The target is an Hsp20/alpha crystallin family protein from the Asgard group.

Target sequence: MSKDVKRRKYWINPHVHCGCDCGKDVKEDHDEGCADKEDAYRLIYELPGVKKENISIKVVKNGVRMNAVRDAFVEYVNEYPFLMDADTKGTTASYEEGLLIVNVPIIGDDPFKKIDSIKIN

Starting minibinder sequence: VTESDERFMEIMEHQRDLSRAMRDIAKARGKSLSRYQYFMQHILQEFGHELQGINSDEERERAQARALARLEAALRQ

The two are predicted to dock like this:
Amino acid sequence: MSKDVKRRKYWINPHVHCGCDCGKDVKEDHDEGCADKEDAYRLIYELPGVKKENISIKVVKNGVRMNAVRDAFVEYVNEYPFLMDADTKGTTASYEEGLLIVNVPIIGDDPFKKIDSIKIN
Amino acid sequence: VTESDERFMEIMEHQRDLSRAMRDIAKARGKSLSRYQYFMQHILQEFGHELQGINSDEERERAQARALARLEAALRQ
Repeated sequence: MSKDVKRRKYWINPHVHCGCDCGKDVKEDHDEGCADKEDAYRLIYELPGVKKENISIKVVKNGVRMNAVRDAFVEYVNEYPFLMDADTKGTTASYEEGLLIVNVPIIGDDPFKKIDSIKIN
Repeated sequence: VTESDERFMEIMEHQRDLSRAMRDIAKARGKSLSRYQYFMQHILQEFGHELQGINSDEERERAQARALARLEAALRQ
């Protein structure tokens, strides 16, 4: 009997904000503009009726999977790919009042920091 | 690690391949990554959704080729 009950999966999309525009009063390139990271994806999911313990966030370097079971009949699902690699260990998430906020730091190293010297033989 | 996790990671490997190819095409054509980032993002999301129903390498390669063709068409202006 329980195997005949299938939750309907609703594919949803986050609101995505990238960069240092967090709605604070910054005059210029104030380094404290984004308190935790300078470059990050901020994904905002609206998950009405979902309890925090029913939310699953999994990250890889180039994407996020979100699963949120609302009840026996409804599950919200998203897989959001990134164009740029992200820092999975620095990823944080919070959930309040049906709003899931996932902050995913971008690995935004200066490209010249990764230059290896090439020896001439 | 579950089968669902393994499937997610498999899909994301293909997504990473497509993302790299799209960025390379844009760079080769002298196009701004920031100007096209949301279009490329949309292509990646559509590709990932298609991969949910694809179980063969041949179908995946065709889906990837379609995604790249969409980018090429947009870059032609």

All structures and binding effects here are computed, not measured, and would need confirming by experiment.

## Variant 1: Leu44Tyr

Leu44, in the binder's second helix, rests against target Pro81 and Leu83. Given Leu44Tyr, the binder is predicted to bind far worse than the starting design. The variant cannot be placed reliably on the target, so there are no new contacts to read. A plausible explanation is that a large ring with a polar tip fits poorly on this small nonpolar patch. The starting design remains the incumbent.

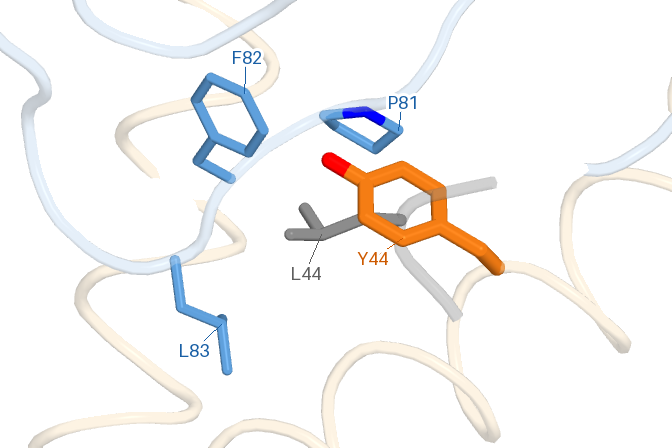
Leu44Tyr laid onto the earlier pose near target Pro81, Phe82 and Leu83, with the old side chain gray, the new one orange and target residues blue. Each close-up shows one of several predicted models, with close polar atoms joined by dashes; only those that persist from model to model count as bonds in the text.

## Variant 2: Ser4Lys/Met22Phe/Gln41Arg

In the binder's first helix, Ser4 hydrogen-bonds to target Arg65, while Met22 has no consistent contact. Gln41, in the second helix, lies against target Tyr80 and hydrogen-bonds to the Pro81 backbone. Predicted binding with these edits worsens sharply. Again no trustworthy pose emerges. Lysine might repel target Arg65, and arginine might forfeit the backbone bond, but the effects cannot be separated.

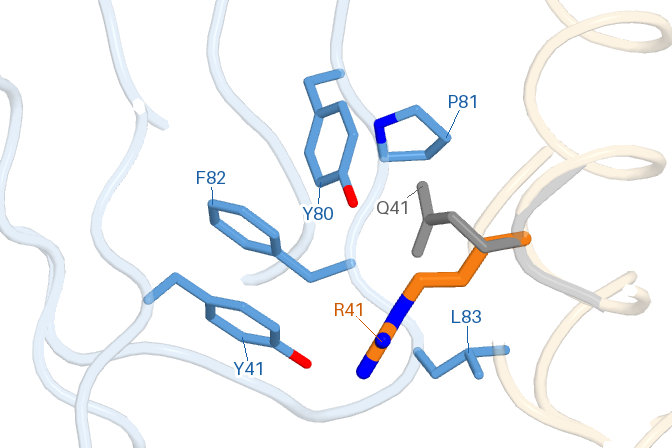
Gln41Arg laid onto the earlier pose, beside target Tyr80, Pro81 and Leu83.

## Variant 3: Ser19Lys/His49Arg/Gln52Arg

Ser19, in the first helix, hydrogen-bonds to the backbone of target Leu83. In the second helix, His49 grazes target Trp11 and Gln52 hydrogen-bonds to target Glu79. The edits leave a stronger predicted binder, which becomes the incumbent.

In a shifted pose, Lys19 forms a salt bridge with target Asp85, hydrogen-bonds to Asn62 and the Phe82 backbone, and lies along Leu83. Binder Arg52 rests on target Trp11, while Arg49 only brushes target Asn13. Lysine seems well suited here, with a hydrocarbon stem for the leucine and a charged tip for the aspartate, though the gain belongs to the edits as a set.

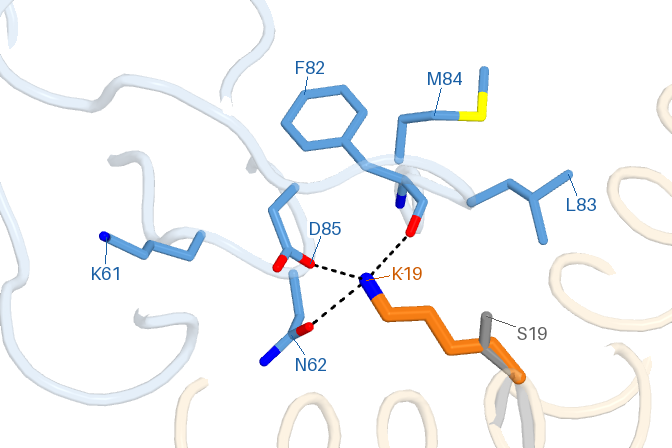
Ser19Lys near target Asn62, Phe82, Leu83 and Asp85, with the old binder laid onto the new pose.

## Variant 4: Leu33Gln/Tyr38Phe/Arg52Met

Binder Leu33, in a loop, and Tyr38, in the second helix, have no lasting contacts, while Arg52 sits on target Trp11. Per the model, binding moves downward relative to the incumbent. Met52 keeps target Trp11 and adds Val77, Gln33 skims target Leu83, and Phe38 stays out of contact. As the pose shifts, binder Lys19 trades its bond to target Asn62 for one to the Leu83 backbone. Extra nonpolar contact is apparently not enough to carry this combination.

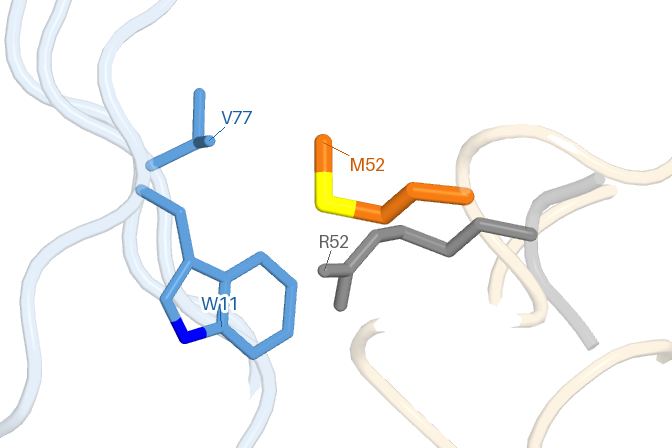
Arg52Met beside target Trp11 and Val77.

## Variant 5: Met12Ile/Arg23Tyr/Gln41Arg

In the first helix, Met12 covers target Val60, Asn62 and Gly63, and Arg23 lightly touches target Leu83 and Met84. Binder Gln41 hydrogen-bonds to target Tyr80 and the backbones of Pro81 and Leu83. The variant is predicted to underperform the incumbent.

The pose shifts, with Ile12 exchanging target Val60 for Pro81 and Tyr23 settling on target Leu83. Arg41 still lies against target Tyr80 but reaches toward Val16 and bonds to the Pro14 backbone. Losing glutamine's hydrogen bonds may account for part of the decline.

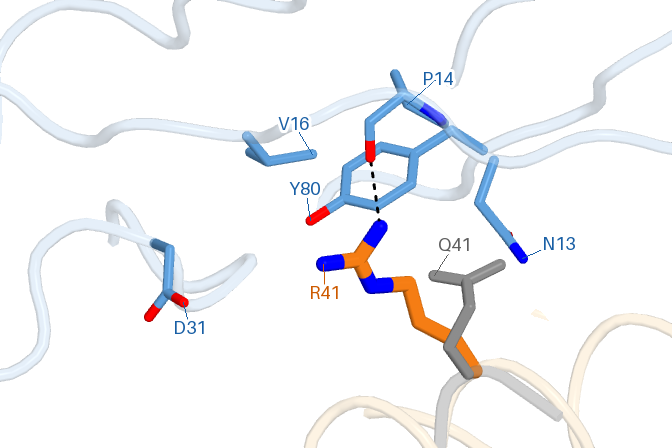
Gln41Arg near target Pro14, Val16 and Tyr80, with the old binder laid onto the new pose.

## Variant 6: Ile11Val/Leu33Arg/Arg52Leu

Ile11, in the first helix, just reaches target Glu79. Binder Leu33 has no steady partner, and Arg52 rests on target Trp11. With these edits, the binder is predicted to bind worse. Val11 and Arg33 make only glancing contact, with target Glu79 and Met84 respectively, and Leu52 keeps target Trp11. As in variant 4, the pose shifts and Lys19 loses target Asn62. Both variants remove Arg52, which hints that it offers more than nonpolar surface, but neither tests that alone.

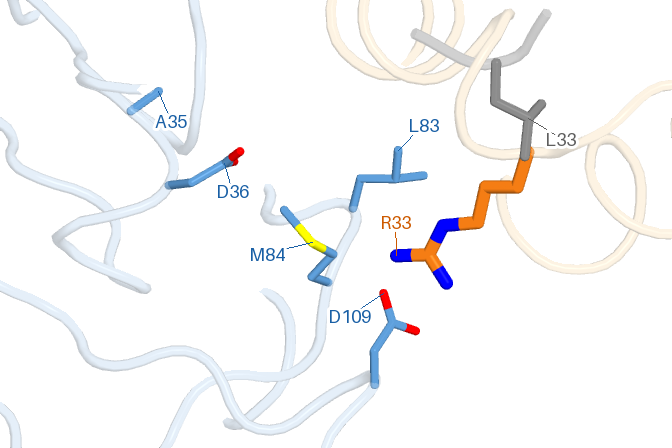
Leu33Arg near target Asp36, Leu83 and Met84.

## Variant 7: Asp5Glu/Gln37Pro

Asp5, early in the first helix, contacts target Lys58 and Ile115 and forms a salt bridge with the lysine. Gln37, at the start of the second helix, lies against target Ala35. Computed binding improves, and both edits are carried forward.

Glu5 still touches target Lys58, without the salt bridge, and Pro37 only skims target Leu83. In the shifted pose, binder Met12 regains a backbone hydrogen bond to target Asn62, while Lys19 trades that asparagine for the target Leu83 backbone. These contacts do not readily explain the gain. Proline often suits the start of a helix and may steady this one.

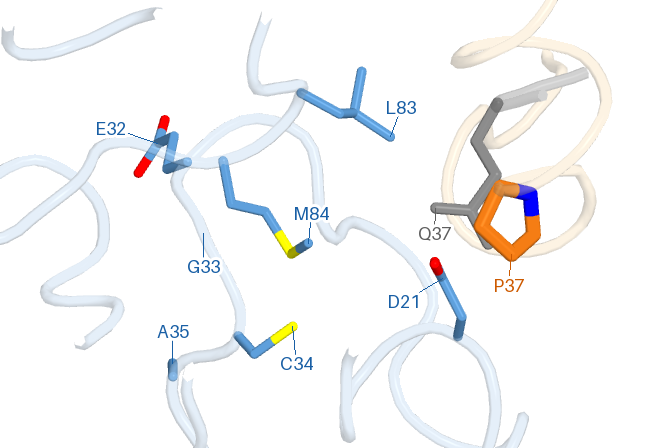
Gln37Pro near target Ala35, Leu83 and Met84.

## Variant 8: Gly48Tyr/Ser56Ala

Neither Gly48, in the binder's second helix, nor Ser56, in the following loop, holds a contact with the target. Editing them leaves a much weaker predicted binder. Tyr48 lies against target Glu79 and hydrogen-bonds to it, and the shifted pose adds a salt bridge from binder Arg23 to target Asp110. These contacts look favorable and do not account for the loss.

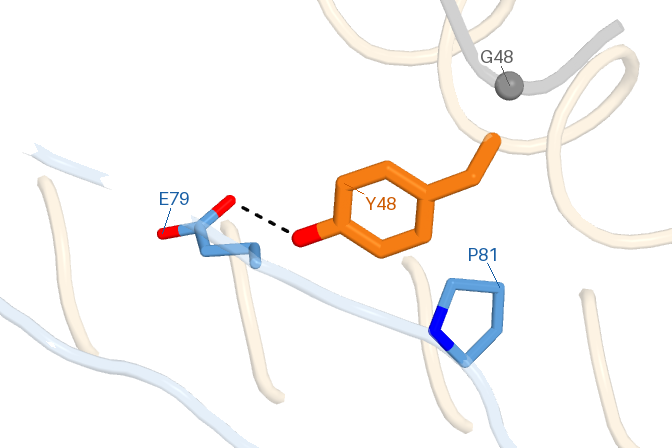
Gly48Tyr beside target Glu79 and Pro81.

## Variant 9: Leu44Ile/Gly48Tyr

The same edit at Gly48 now comes with one at Leu44, which sits a helical turn away on target Pro81 and Leu83. Modelled binding moves downward from the incumbent, though less steeply than in variant 8. Ile44 keeps both partners and adds target Phe82, while Tyr48 bonds to target Glu79 and touches Pro81. The pose shifts, and binder Glu5 leaves target Lys58. Isoleucine may help the interface accommodate the ring.

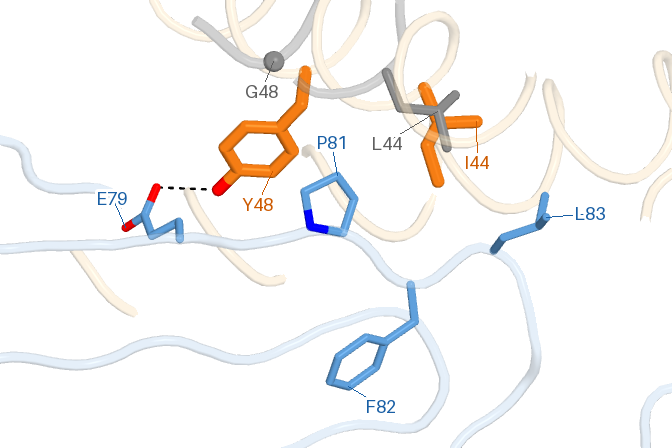
Leu44Ile/Gly48Tyr with target Glu79, Pro81, Phe82 and Leu83.

## Variant 10: Gly48Tyr

Here binder Gly48, with no side chain and no steady contact, is edited alone. The variant falls far short of the incumbent in predicted binding. Tyr48 again bonds to target Glu79, and the pose stays put. The tyrosine is therefore enough to cause a large loss, which Leu44Ile appears to soften in variant 9. Perhaps glycine lets the helix lie close to the target strand, or the new bond fails to repay the cost of stripping water from the glutamate.

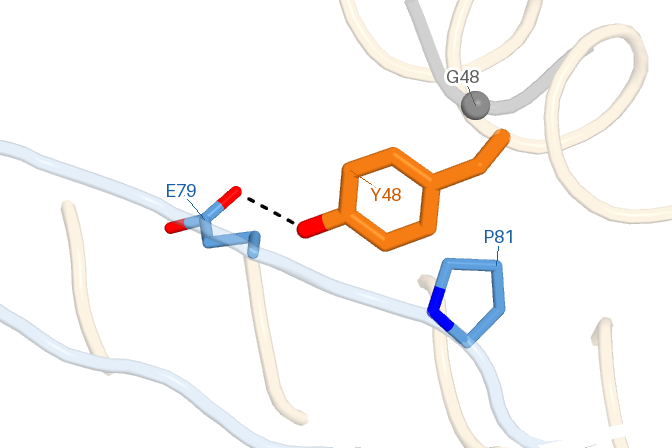
Gly48Tyr with target Glu79 and Pro81.

## Variant 11: Ser4Glu

In the incumbent, Ser4 makes only faint contact with target Lys9 and Arg65. Given Ser4Glu, the binder is expected to bind about as well as before, so serine stays. Glu4 forms salt bridges with both residues but also comes close to target Glu75. That repulsion may offset the attraction, and salt bridges at an interface edge are often worth little anyway.

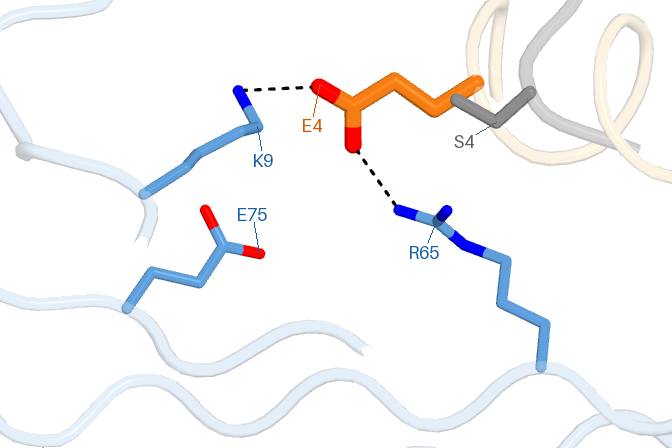
Ser4Glu among target Lys9, Arg65 and Glu75.

## Variant 12: Leu44Phe

This edit puts a ring without a hydroxyl where binder Leu44 meets target Pro81 and Leu83. Predicted binding worsens. Phe44 keeps both partners and binder Arg52 gains a salt bridge to target Glu79, but Lys19 loses its bond to the target Phe82 backbone. Read alongside variant 1, this suggests that aromatic bulk is itself unwelcome and that tyrosine's hydroxyl may add to the cost.

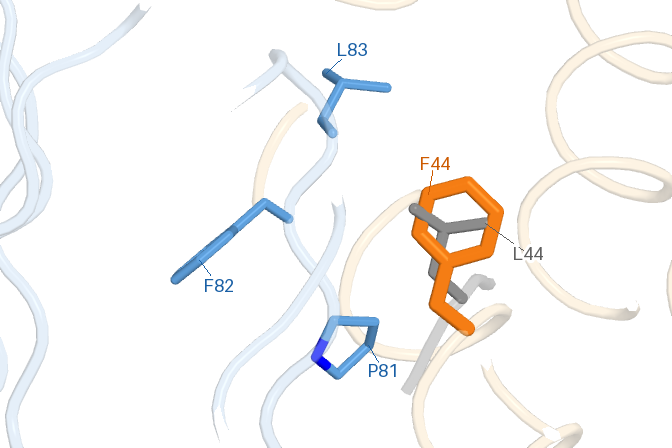
Leu44Phe beside target Pro81, Phe82 and Leu83.

## Variant 13: Glu3Pro/Ser4Glu/Pro37Ala

Glu3, near the start of the first helix, has no regular partner. Binder Ser4 grazes target Lys9 and Arg65, and Pro37 grazes target Leu83. The edits leave a roughly equal predicted binder and are not kept. Glu4 pairs with target Lys9, Pro3 stays out of contact, and Ala37 touches as lightly as proline does. Proline may thus be dispensable at position 37, unless the other edits mask its loss.

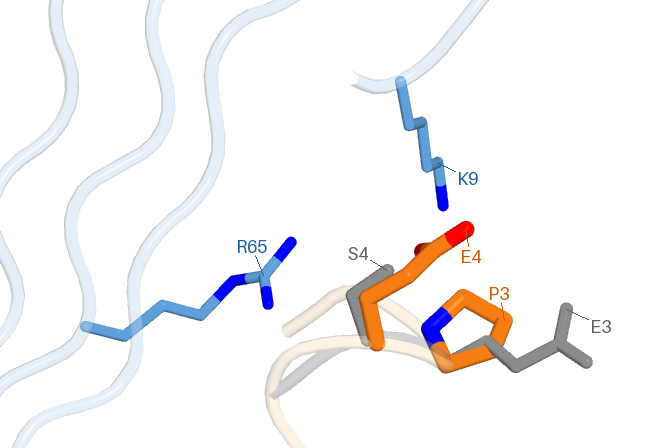
Glu3Pro/Ser4Glu with target Lys9 and Arg65.

## Variant 14: Gln15Val

Gln15, midway along the first helix, leans on target Pro81. Per the model, binding moves upward, making this variant the incumbent.

Val15 keeps the same partner. The pose adjusts so that binder Met12 also reaches target Gly63 and Pro81, while giving up its backbone bond to Asn62, and binder Arg16 settles against that asparagine. As the only edit, valine gets the credit. A proline ring offers no hydrogen bond to glutamine's amide, so a compact nonpolar side chain probably matches it better and lets the neighbors close in.

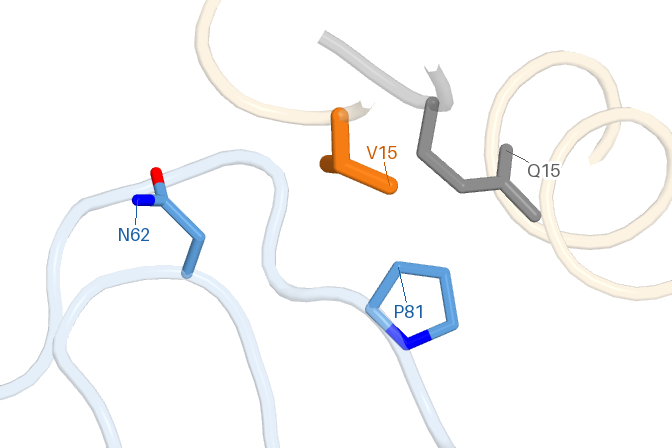
Gln15Val near target Asn62 and Pro81.

## Variant 15: Phe8Leu/Tyr38Leu/Gln45Glu

Phe8, in the first helix, spreads across target Val60, Gly63, Val64, Arg65 and Glu79. In the second helix, Tyr38 has no stable contact and Gln45 lies on target Tyr80 and Pro81. The variant is computed to underperform the incumbent by a wide margin. Without a dependable pose, the reasons are guesses: leucine may underfill the phenylalanine's broad site, and Glu45 may bring an unwelcome charge near target Glu79.

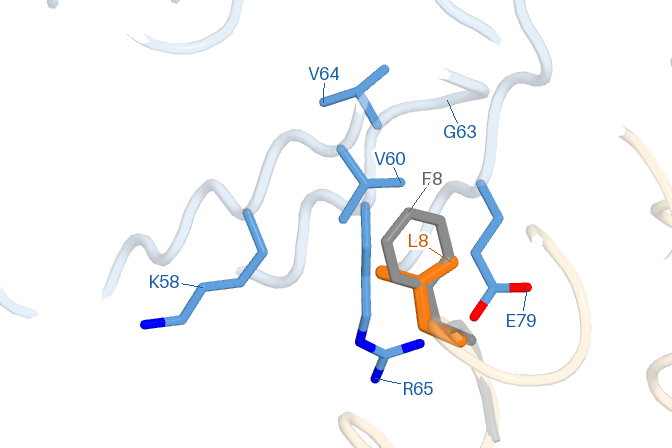
Phe8Leu laid onto the earlier pose, among target Val60, Gly63, Val64, Arg65 and Glu79.

## Variant 16: Leu44Phe/Arg52His

Binder Leu44 contacts target Pro81 and Leu83, and Arg52 contacts target Trp11. With both replaced, the binder is expected to bind far worse. Those contacts survive, and His52 adds a hydrogen bond to target Glu79. However, the pose shifts, separating binder Lys19 from target Asn62 and Asp85, and binder Met40 from target Leu83. The drop exceeds that of Leu44Phe alone, so histidine may contribute, although the incumbent has also changed since then.

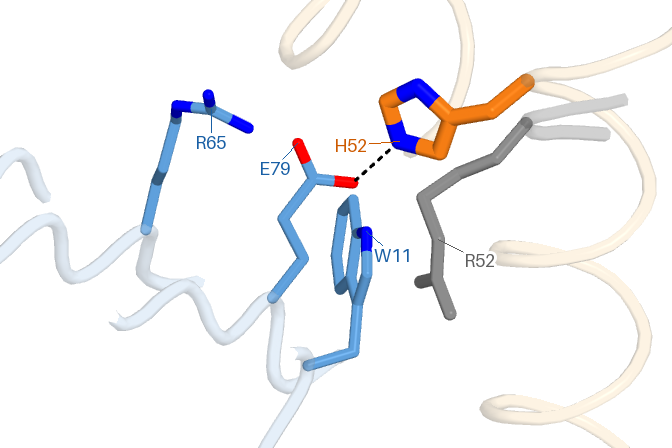
Arg52His near target Trp11, Arg65 and Glu79.

## Variant 17: Leu44Tyr/Gln45Lys

Together, binder Leu44 and Gln45 cover target Tyr80, Pro81 and Leu83. Expected binding with these edits worsens greatly. The binder adopts a different pose, in which Tyr44 retains only target Pro81 and Lys45 hydrogen-bonds to target Asn13. This fits the earlier trouble with rings at position 44, while lysine's share remains unknown.

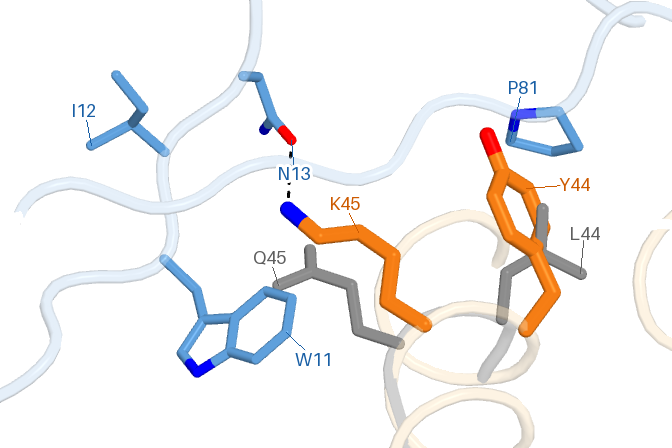
Leu44Tyr/Gln45Lys near target Trp11, Asn13 and Pro81, with the old binder laid onto the new pose.

## Variant 18: Ser4Ala/Tyr36Ser/Leu44Val

Binder Ser4 skims target Lys9, Arg65 and Glu79, loop residue Tyr36 has no persistent contact, and Leu44 sits on target Pro81 and Leu83. The edits leave a binder predicted to be about as good, and the incumbent stands. Ala4 and Ser36 make little or no contact. Val44 reaches only target Pro81, but binder Gln41 picks up target Leu83 and a hydrogen bond to target Tyr41, which may compensate. Position 44 seems to tolerate shrinking better than growing.

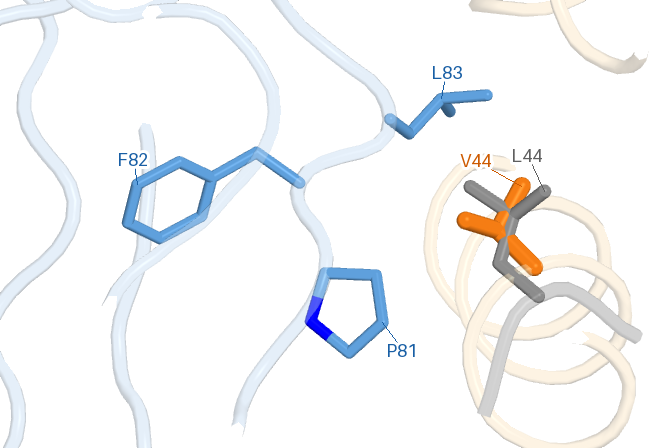
Leu44Val beside target Pro81, Phe82 and Leu83.

## Variant 19: Arg16Lys/Arg35Leu/Gln41Phe

Binder Arg16 rests on target Asn62, and loop residue Arg35 on target Asp31. Binder Gln41 hydrogen-bonds to target Tyr80 and the Pro81 backbone. Modelled binding moves steeply downward from the incumbent.

Lys16 keeps its partner, Leu35 loses contact, and Phe41 lies against target Tyr80 without the hydrogen bonds. Binder Val15 and Lys19 also lose their packing against target Pro81 and Leu83, respectively. Removing glutamine's amide is a likely contributor, consistent with variants 2 and 5, though that position is never edited alone.

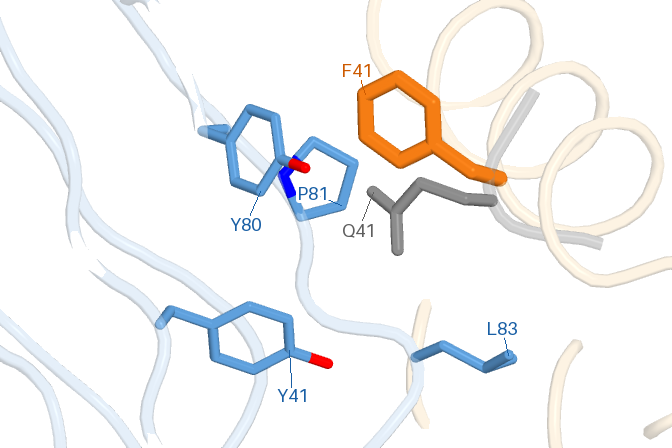
Gln41Phe among target Tyr41, Tyr80, Pro81 and Leu83.

## What the target wants

The best design is variant 14, which carries Asp5Glu/Gln15Val/Ser19Lys/Gln37Pro/His49Arg/Gln52Arg. It is predicted to bind far better than the start, with a confidently modelled interface.

Final sequence: VTESEERFMEIMEHVRDLKRAMRDIAKARGKSLSRYPYFMQHILQEFGRELRGINSDEERERAQARALARLEAALRQ

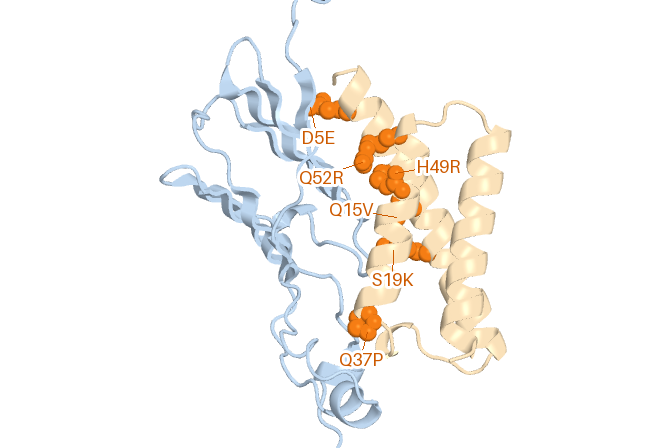
The final complex, with the target pale blue, the binder pale orange and side chains that differ from the start as orange spheres.

The predictions favor close nonpolar packing around target Val60, Pro81 and Leu83. On the binder's first helix, that means retaining aromatic Phe8 and flexible Met12 and using a compact valine at position 15, the only improvement traced to a single edit. On the second helix, it means an aliphatic residue at position 44, flanked by Met40 and Gln45.

Around that patch, the favored designs have Lys19 reaching target Asp85 and the nearby backbone, Gln41 bonding to target Tyr80 and Pro81, and Arg52 lying on target Trp11, although the evidence for each comes from combined edits.

The predictions argue against aromatic rings at binder position 44 and tyrosine in place of Gly48, and more tentatively against replacing Phe8 or Gln41. Added salt bridges at position 4 bring no computed gain, so a side chain's fit appears to matter more than how many new contacts it makes.